The target was an ATPase from Arthrobacter, or possibly one domain of it. Its binding site spanned helices, strands and loops, mixing aromatic and other hydrophobic side chains with polar and acidic ones.

Target sequence: MTGNFIASSSIDIDADAERVWTVLTDPSAIKDFMFGTEASTDWTIGGPITWRGTWEGKDYEDKGVILEFEPGKRLVNTHFSPLSGQDDIPENYHTLTWTLEPQDGKTRLTLTQDKNGSPEEAKHAEGMWDSLVKSVKQIAERG

The starting binder was a 113-residue nanobody: DVQLVESGGGLVQPGGSLRLSCAASESISPKEPLAWYRQGPGEQRELVAVIISALSSLYADSVKGRFTISRDNAKNMVYLLMSNLRPEDTAVYYCNRDGEPPWGQGTQVTVSS

Predicted starting complex, target first:
């Protein structure tokens, strides 16, 4: 495995784990916190998840597999973008792990991503994930 | 009117690395794509990399596996991490939102022994 630095982003959310989980798995909310990207899955373990969007009139579709789905606790999925130019082989898929930890009526959300090729790449990925989990927090805390 | 200012260019040997930065004068929506372009001597400006979504970036074939684009929305910054640089990467590098004027002054990258 070439380059396996882990990107990690965490945020404390003033909402319980069930509320945060609902946001993470609701298609409308996903489109919001993924900045317009539309996710499609039935959450079947071993089943597909795809992400679609458009850039300058060109459609794109990323793909992955649901590996774990534990309501209110943990989601694990993989991700690969054909636009990266990498071969569609298991070595080029990232594994994303979403963990919810209850803390006195609040929730700590942690998102990790494996297979970053350097500490610098991991830090850049963390910057993207920091924006994403902040958006999840804002949605979950919305009255 | 958002202004984008490029920096971080310089002279580097083949095989070297550089990190380019692009500072935006004000906040740009996370939903808005941000890209790097380059223009080599006597050439037309070409797309190098673009952040399309939270999960996806597009790269020109000539830079795949060597360049990484990222953004930090809290700081209104976009970066291009360039590694394993080649003489063919010599160009003025620009950041831009939609590939249309106005363009900044860019930052010169020169790859030469």
């Amino acid at each position: 495995m070439t380059g396996n630095f882990i990107a990690s982003s965490s945020i404390d959310i003033d909402a319980d784990a069930e509320r945060v989980w609902t946001v993470l798995t609701d298609p409308s909310a996903i489109k919001d916190f993924m900045f317009g990207t539309e996710a499609s899955t039935d959450w079947t373990i071993g089943g597909p998840i795809t992400w679609r969007g458009t850039w300058e009139g060109k459609d794109y579709e990323d793909k992955g597999v649901i590996l774990e789905f534990e309501p209110g606790k943990r989601l694990v999925n993989t991700h690969f973008s054909p636009l990266s130019g990498q071969d569609d082989i298991p070595e080029n898929y990232h594994t994303l792990t979403w963990t919810l930890e209850p803390q006195d009526g609040k929730t700590r959300l942690t998102l990790t991503q494996d297979k970053n090729g350097s500490p610098e790449e991991a830090k850049h990925a963390e910057g993207m994930w920091d924006s994403l989990v902040k958006s999840v927090k804002q949605i979950a805390e919305r009255g | 009117d958002v202004q984008l200012v490029e920096s971080g260019g310089g002279l580097v040997q083949p095989g070297g690395s550089l990190r380019l930065s692009c500072a935006a004068s004000e906040s740009i929506s996370p939903k808005e794509p941000l890209a790097w372009y380059r223009q080599g001597p006597g050439e037309q400006r070409e797309l190098v990399a673009v952040i399309i979504s939270a999960l996806s970036s597009l790269y020109a074939d000539s830079v795949k596996g060597r360049f990484t684009i990222s953004r930090d929305n809290a700081k209104n910054m976009v970066y291009l991490l360039m590694s394993n640089l080649r003489p063919e990467d010599t160009a003025v590098y620009y950041c831009n939102r939609d590939g249309e004027p106005p363009w900044g002054q860019g930052t010169q990258v020169t790859v030469s022994s």

Every structure and binding outcome here was predicted by computer, and none was measured in an experiment. Numbering runs sequentially along each chain, without an antibody scheme.

At the start, the nanobody's CDR2 loop laid Ile52 against target Trp55 and Tyr60, Ala54 against target Met34 and Phe35, and Leu58 against target Trp55 and Leu83. CDR1 also touched the target's Phe35 and Trp55.

With threonine in place of Ser56 and leucine in place of Tyr59, predicted binding stayed about where it was. Threonine kept serine's hydrogen bond to target Asp62 and, being larger by a methyl group, also rested against target Tyr60 and Leu83. Leu59 only grazed that leucine, where the tyrosine had made no lasting contact. The starting nanobody remained the best design so far.

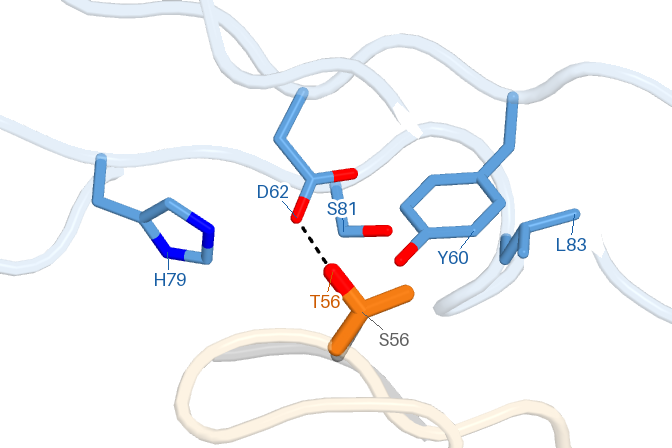
Threonine in place of Ser56 is shown near target Tyr60, Asp62 and Leu83, with the old side chain gray, the new one orange and target residues blue. Here and below, any dashes link polar atoms that lie close in one sampled model; some don't hold up in repeat predictions, and the text doesn't count them.

The design with proline in place of Ala54 and threonine in place of Ser56 was a stronger predicted binder than the start. Proline kept alanine's contacts and also reached target Trp129 and Leu132, while threonine behaved much as before. The ring plausibly filled this hydrophobic patch better, although proline was never tested alone. Both edits were carried forward.

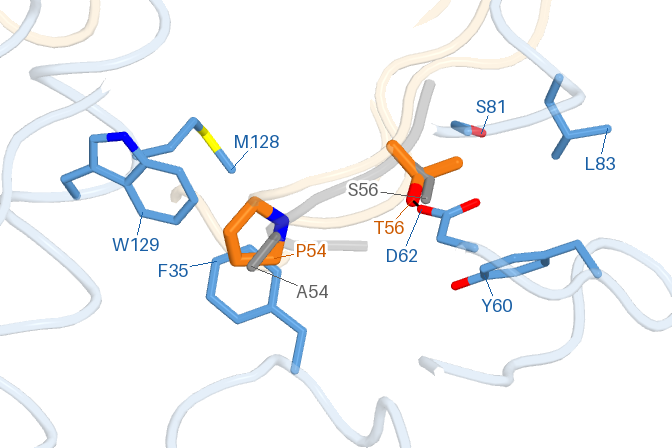
Proline in place of Ala54 and threonine in place of Ser56 are shown with target Phe35, Asp62 and Trp129.

Aspartate in place of Pro54 and phenylalanine in place of Leu58 rendered the nanobody far less potent in predicted binding. No reliable pose emerged, so the new contacts were unknown. A charge in proline's hydrophobic patch could have been costly, as could a bulky ring beside target Trp55 and Leu83. Both edits were dropped.

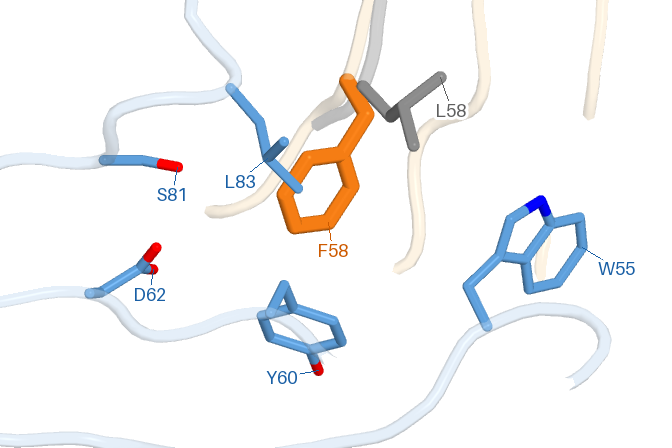
Phenylalanine in place of Leu58 is overlaid on the earlier design's pose, near target Trp55, Tyr60 and Leu83.

When it came to phenylalanine in place of Pro54 and glutamine in place of Leu55, computed binding hardly moved. Phenylalanine kept proline's partners and added target Met128. Glutamine hydrogen-bonded to target His79 and still touched Trp129, but gave up leucine's packing against Met34 and Trp51. Elsewhere, binder Arg19 gained a salt bridge to target Glu120. Gains and losses may have cancelled, and neither edit was kept.

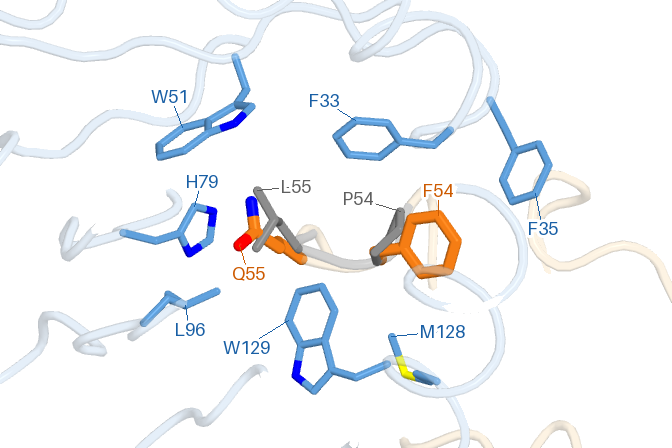
Phenylalanine in place of Pro54 and glutamine in place of Leu55 appear among target Phe35, Trp51, His79 and Trp129.

Set against the best design so far, the one with lysine in place of Pro30 and leucine in place of Ile52 was a stronger modelled binder. Proline had rested on target Phe35 and Ser131, whereas lysine only brushed Asp32 and Phe35. Leu52 stayed against target Trp55 and Tyr60 and added a backbone hydrogen bond to the latter. The pose also shifted, bonding binder Tyr37 to target Glu56 and the backbone of binder Lys31 to that of target Gly36, while Thr56 lost some packing. The benefit may have come from this overall reseating. Both edits stayed.

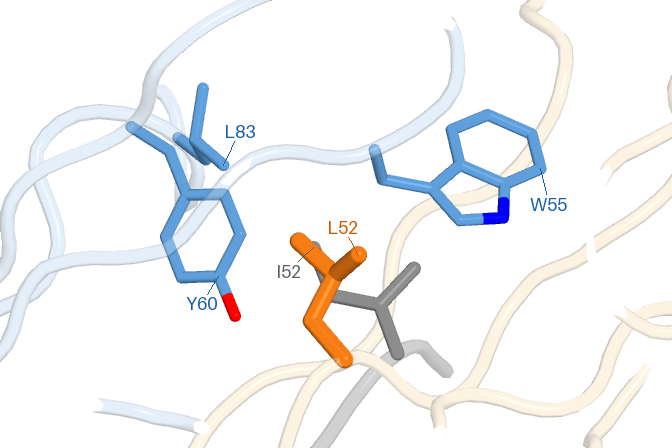
Leucine in place of Ile52 is shown beside target Trp55, Tyr60 and Leu83.

Arginine in place of Lys30 and isoleucine in place of Thr56 weakened predicted binding. Arginine formed a salt bridge with target Asp32 and a hydrogen bond to Gln138. Isoleucine touched target Ser81 and Ser84 but had no hydroxyl to offer Asp62, and the backbone bond to target Gly36 also vanished. Those losses seemingly outweighed the gains, and the pair was discarded.

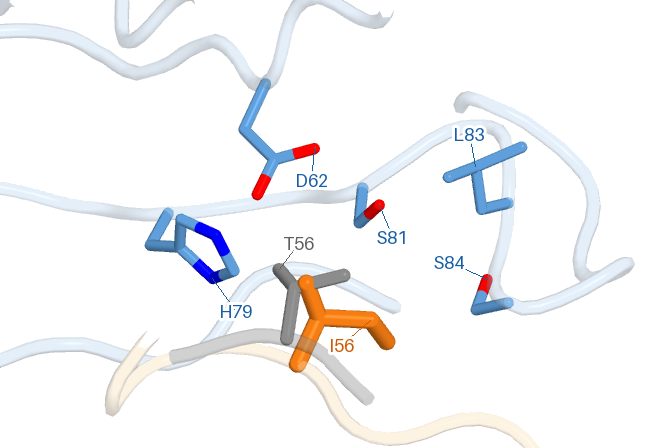
Isoleucine in place of Thr56 is shown near target Asp62, Ser81 and Ser84.

With leucine in place of Pro54 and glutamate in place of Leu58, computed binding got far worse, and neither edit survived. The design had no dependable pose to inspect. Since position 54 had accommodated phenylalanine in an earlier pair, size alone seemed a weak explanation. A charge beside target Leu83 was a plausible, unproven cause.

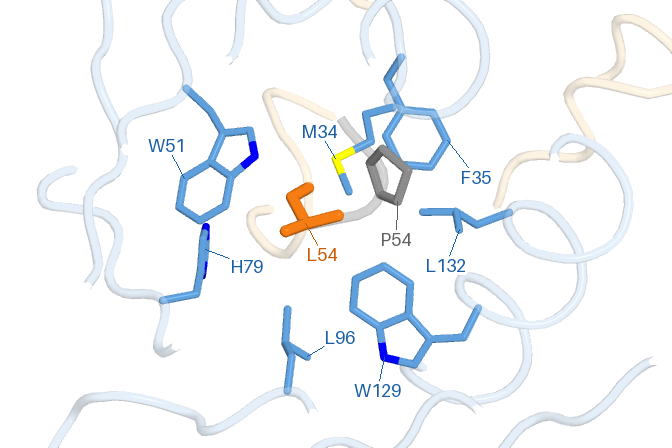
Leucine in place of Pro54 appears with target Met34, Phe35, Trp129 and Leu132.

The design carrying serine in place of Pro33 and glutamate in place of Ser57 was predicted to bind more strongly than the best design so far. Ser33 leaned on target Trp55 as proline had. Position 57, previously without a steady partner, now lay against target His124 and hydrogen-bonded to it, probably thanks to glutamate's longer reach. Binder Pro54 traded target Trp129 for Met128, and backbone hydrogen bonds to target Gly36 and Trp55 were lost. Both edits were kept.

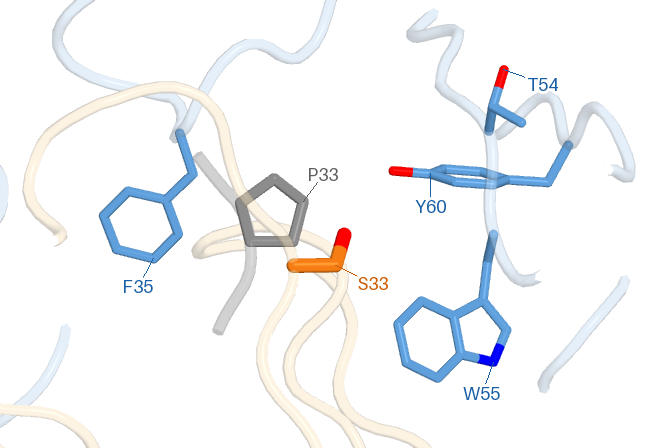
Serine in place of Pro33 is shown near target Phe35, Thr54 and Trp55.

Aspartate in place of Ser29 and lysine in place of Leu58 made the nanobody a less potent binder in the prediction. Aspartate lost serine's faint touch on target Asp32, perhaps through charge repulsion, and lysine lost leucine's hold on target Leu83. A new salt bridge from binder Lys30 to target Asp32 apparently could not compensate. The edits were set aside.

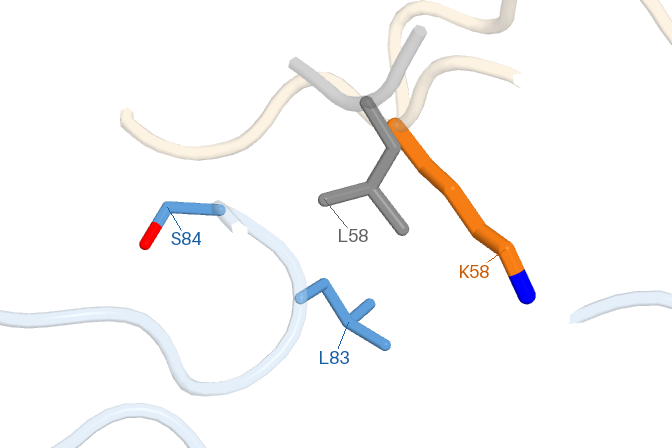
Lysine in place of Leu58 is shown with target Leu83 and Ser84.

As for methionine in place of binder Leu34 and arginine in place of Glu100, modelled binding got worse. Neither position engaged the target steadily before or after, and binder Pro54 merely switched from target Met128 back to Trp129. The contacts did not explain the decline, and both edits were dropped.

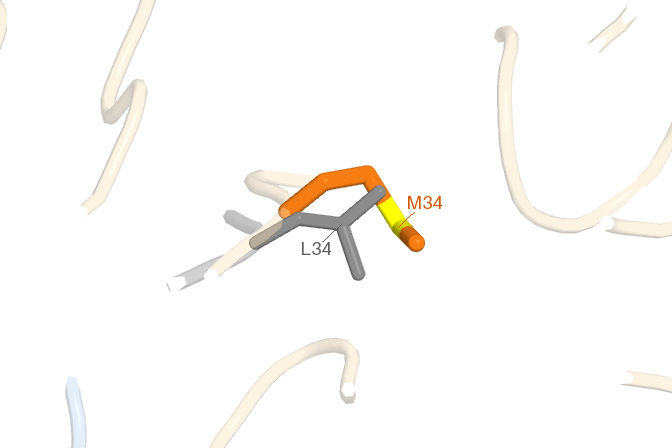
Methionine in place of binder Leu34 is shown with no target residue close enough to draw.

The design with serine in place of binder Lys31 and lysine in place of Leu58 was a weaker predicted binder than the best design so far. Ser31, like the lysine it replaced, only skimmed the target around Phe35. Lys58 again lost touch with target Leu83. This pair was also rejected, and the repeat cast suspicion on Lys58 without isolating it.

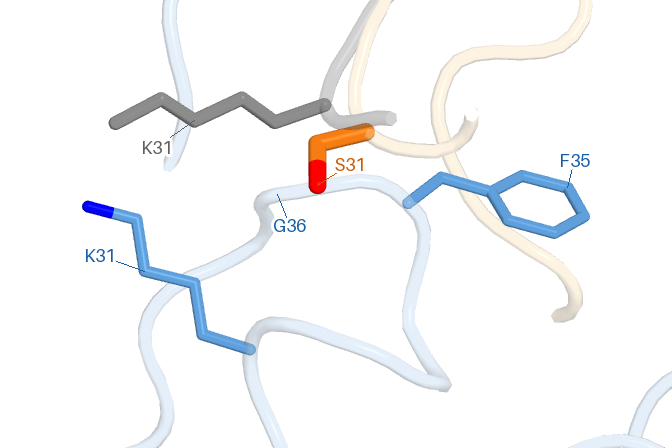
Serine in place of binder Lys31 appears near the target's own Lys31, Phe35 and Gly36.

Asparagine in place of Glu32 and methionine in place of Leu55 rendered the nanobody more potent in computed binding. Glutamate had hardly reached target Phe35, but asparagine settled against it and hydrogen-bonded to its backbone and to target Thr37. A neutral amide, able to both donate and accept hydrogen bonds, may have suited this loop better. Methionine retained leucine's contacts with target Trp51, His79, Leu96 and Trp129, though not Met34. Binder Ser33 and Asp98 also gained bonds to the backbones of target Thr54 and Glu56, respectively. Both edits were carried forward.

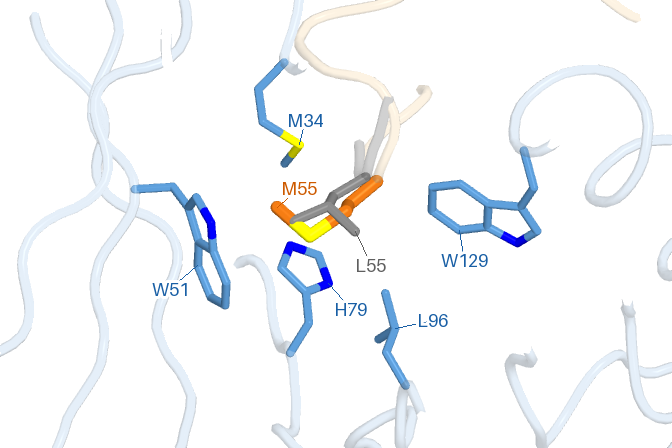
Methionine in place of Leu55 is shown among target Met34, Trp51, His79, Leu96 and Trp129.

With valine in place of Ile51 and isoleucine in place of Leu52, predicted binding declined. Position 51 swapped target Met128 for Phe35, while Ile52 kept leucine's contacts and added target Leu83. Binder Asp98 lost its backbone bond to target Glu56, suggesting that small changes of shape could unsettle other loops. Neither edit was kept.

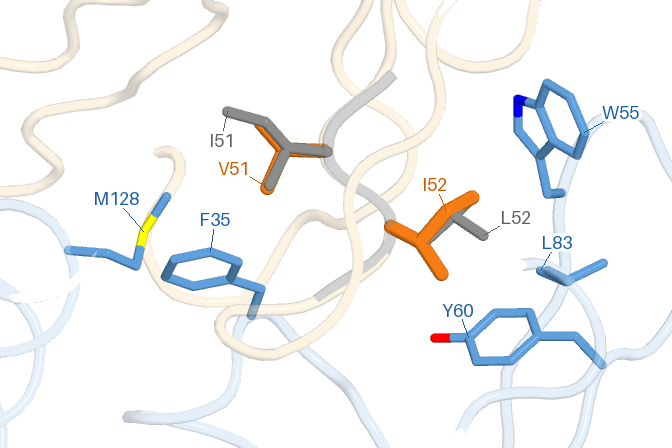
Valine in place of Ile51 and isoleucine in place of Leu52 appear with target Phe35, Trp55, Tyr60 and Met128.

The design with leucine in place of Val50 and isoleucine in place of Leu58 was a weaker modelled binder than the best design so far. The positions still touched target Trp55 and Leu83, respectively. New contacts appeared elsewhere, but binder Ser33 lost its bond to target Thr54. This mixed picture gave no clear cause, and the pair was left behind.

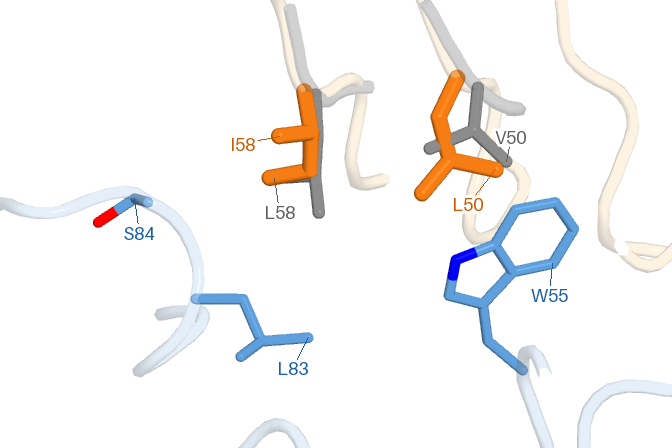
Leucine in place of Val50 and isoleucine in place of Leu58 are shown near target Trp55, Leu83 and Ser84.

Glutamine in place of Leu52 and threonine in place of Gly99 made predicted binding far weaker. Glutamine preserved leucine's contacts, and threonine pressed on target Glu56, which glycine had only grazed. However, binder Asp98 and Thr56 lost their bonds to target Glu56 and His79, respectively, and Pro54 left target Met128. A polar amide against aromatic rings, or the loss of glycine's flexibility in CDR3, might have been responsible. Both edits were discarded.

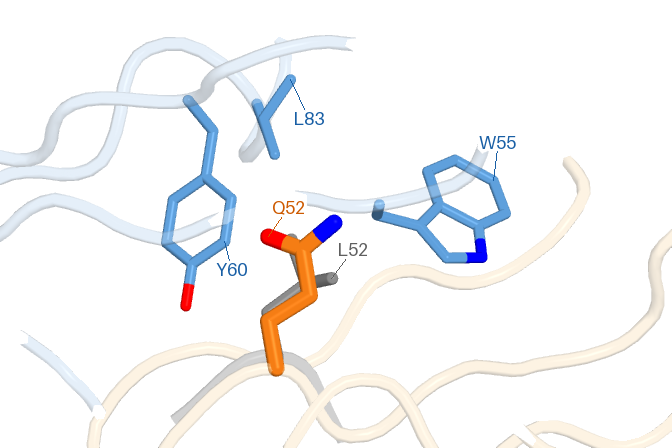
Glutamine in place of Leu52 is shown beside target Trp55, Tyr60 and Leu83.

When it came to asparagine in place of Ser33 and threonine in place of Ser53, computed binding stayed about level. Asparagine reproduced serine's contacts with target Thr54 and Trp55, while threonine kept target Thr37 and added Tyr60. Binder Asn73 gained a hydrogen bond to target Ser131, but Asp98 lost its bond to target Glu56. The edits were not adopted.

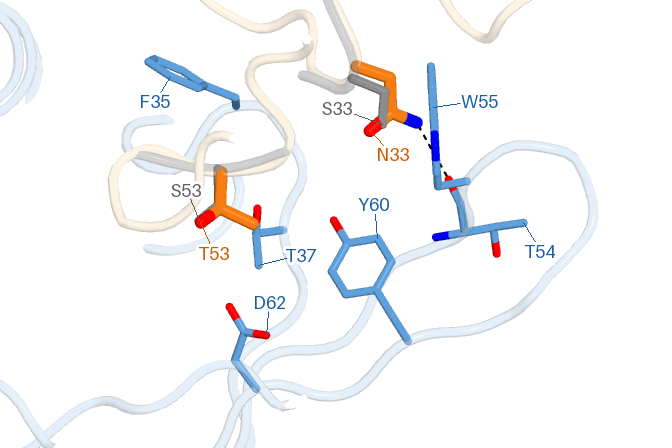
Asparagine in place of Ser33 and threonine in place of Ser53 appear with target Thr37, Thr54, Trp55 and Tyr60.

The best design overall carried Lys30, Asn32, Ser33, Leu52, Pro54, Met55, Thr56 and Glu57. It was predicted to bind far better than the start, with a confidently modelled interface.

Final sequence: DVQLVESGGGLVQPGGSLRLSCAASESISKKNSLAWYRQGPGEQRELVAVILSPMTELYADSVKGRFTISRDNAKNMVYLLMSNLRPEDTAVYYCNRDGEPPWGQGTQVTVSS

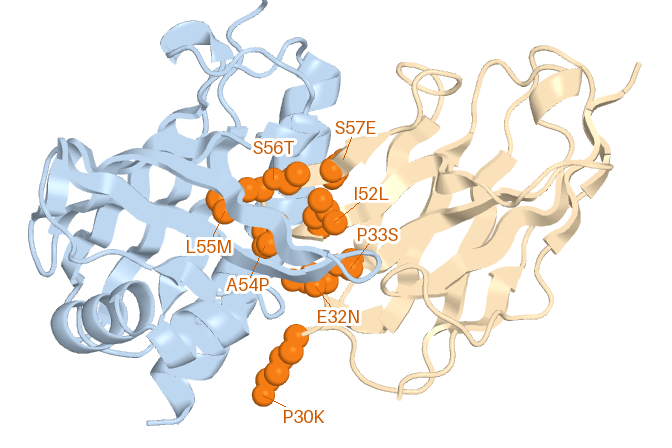
The whole final complex is shown with the target pale blue, the binder pale orange and side chains that differ from the start as orange spheres.

Taken together, the predictions favored a hydrophobic CDR2 core: Leu52 against target Trp55 and Tyr60, Pro54 against target Met34, Phe35 and Leu132, Met55 beside target Trp51 and Trp129, and Leu58 on target Leu83. Around it they favored well-matched polar groups: a hydroxyl at binder position 56 for target Asp62, glutamate at 57 for target His124, a neutral amide at 32 for target Phe35 and Thr37, and a small hydrogen-bonding residue at 33 for the backbone of target Thr54. Binder Lys30 ended up paired with target Asp32.

Because edits came in pairs, the lessons for single positions remained inferences. The predictions favored avoiding a charge at binder position 54, glutamine at 52 together with threonine at 99, and the loss of the hydroxyl at 56. Most consistently, they favored leaving Leu58 alone, since every design that replaced it was expected to bind more weakly.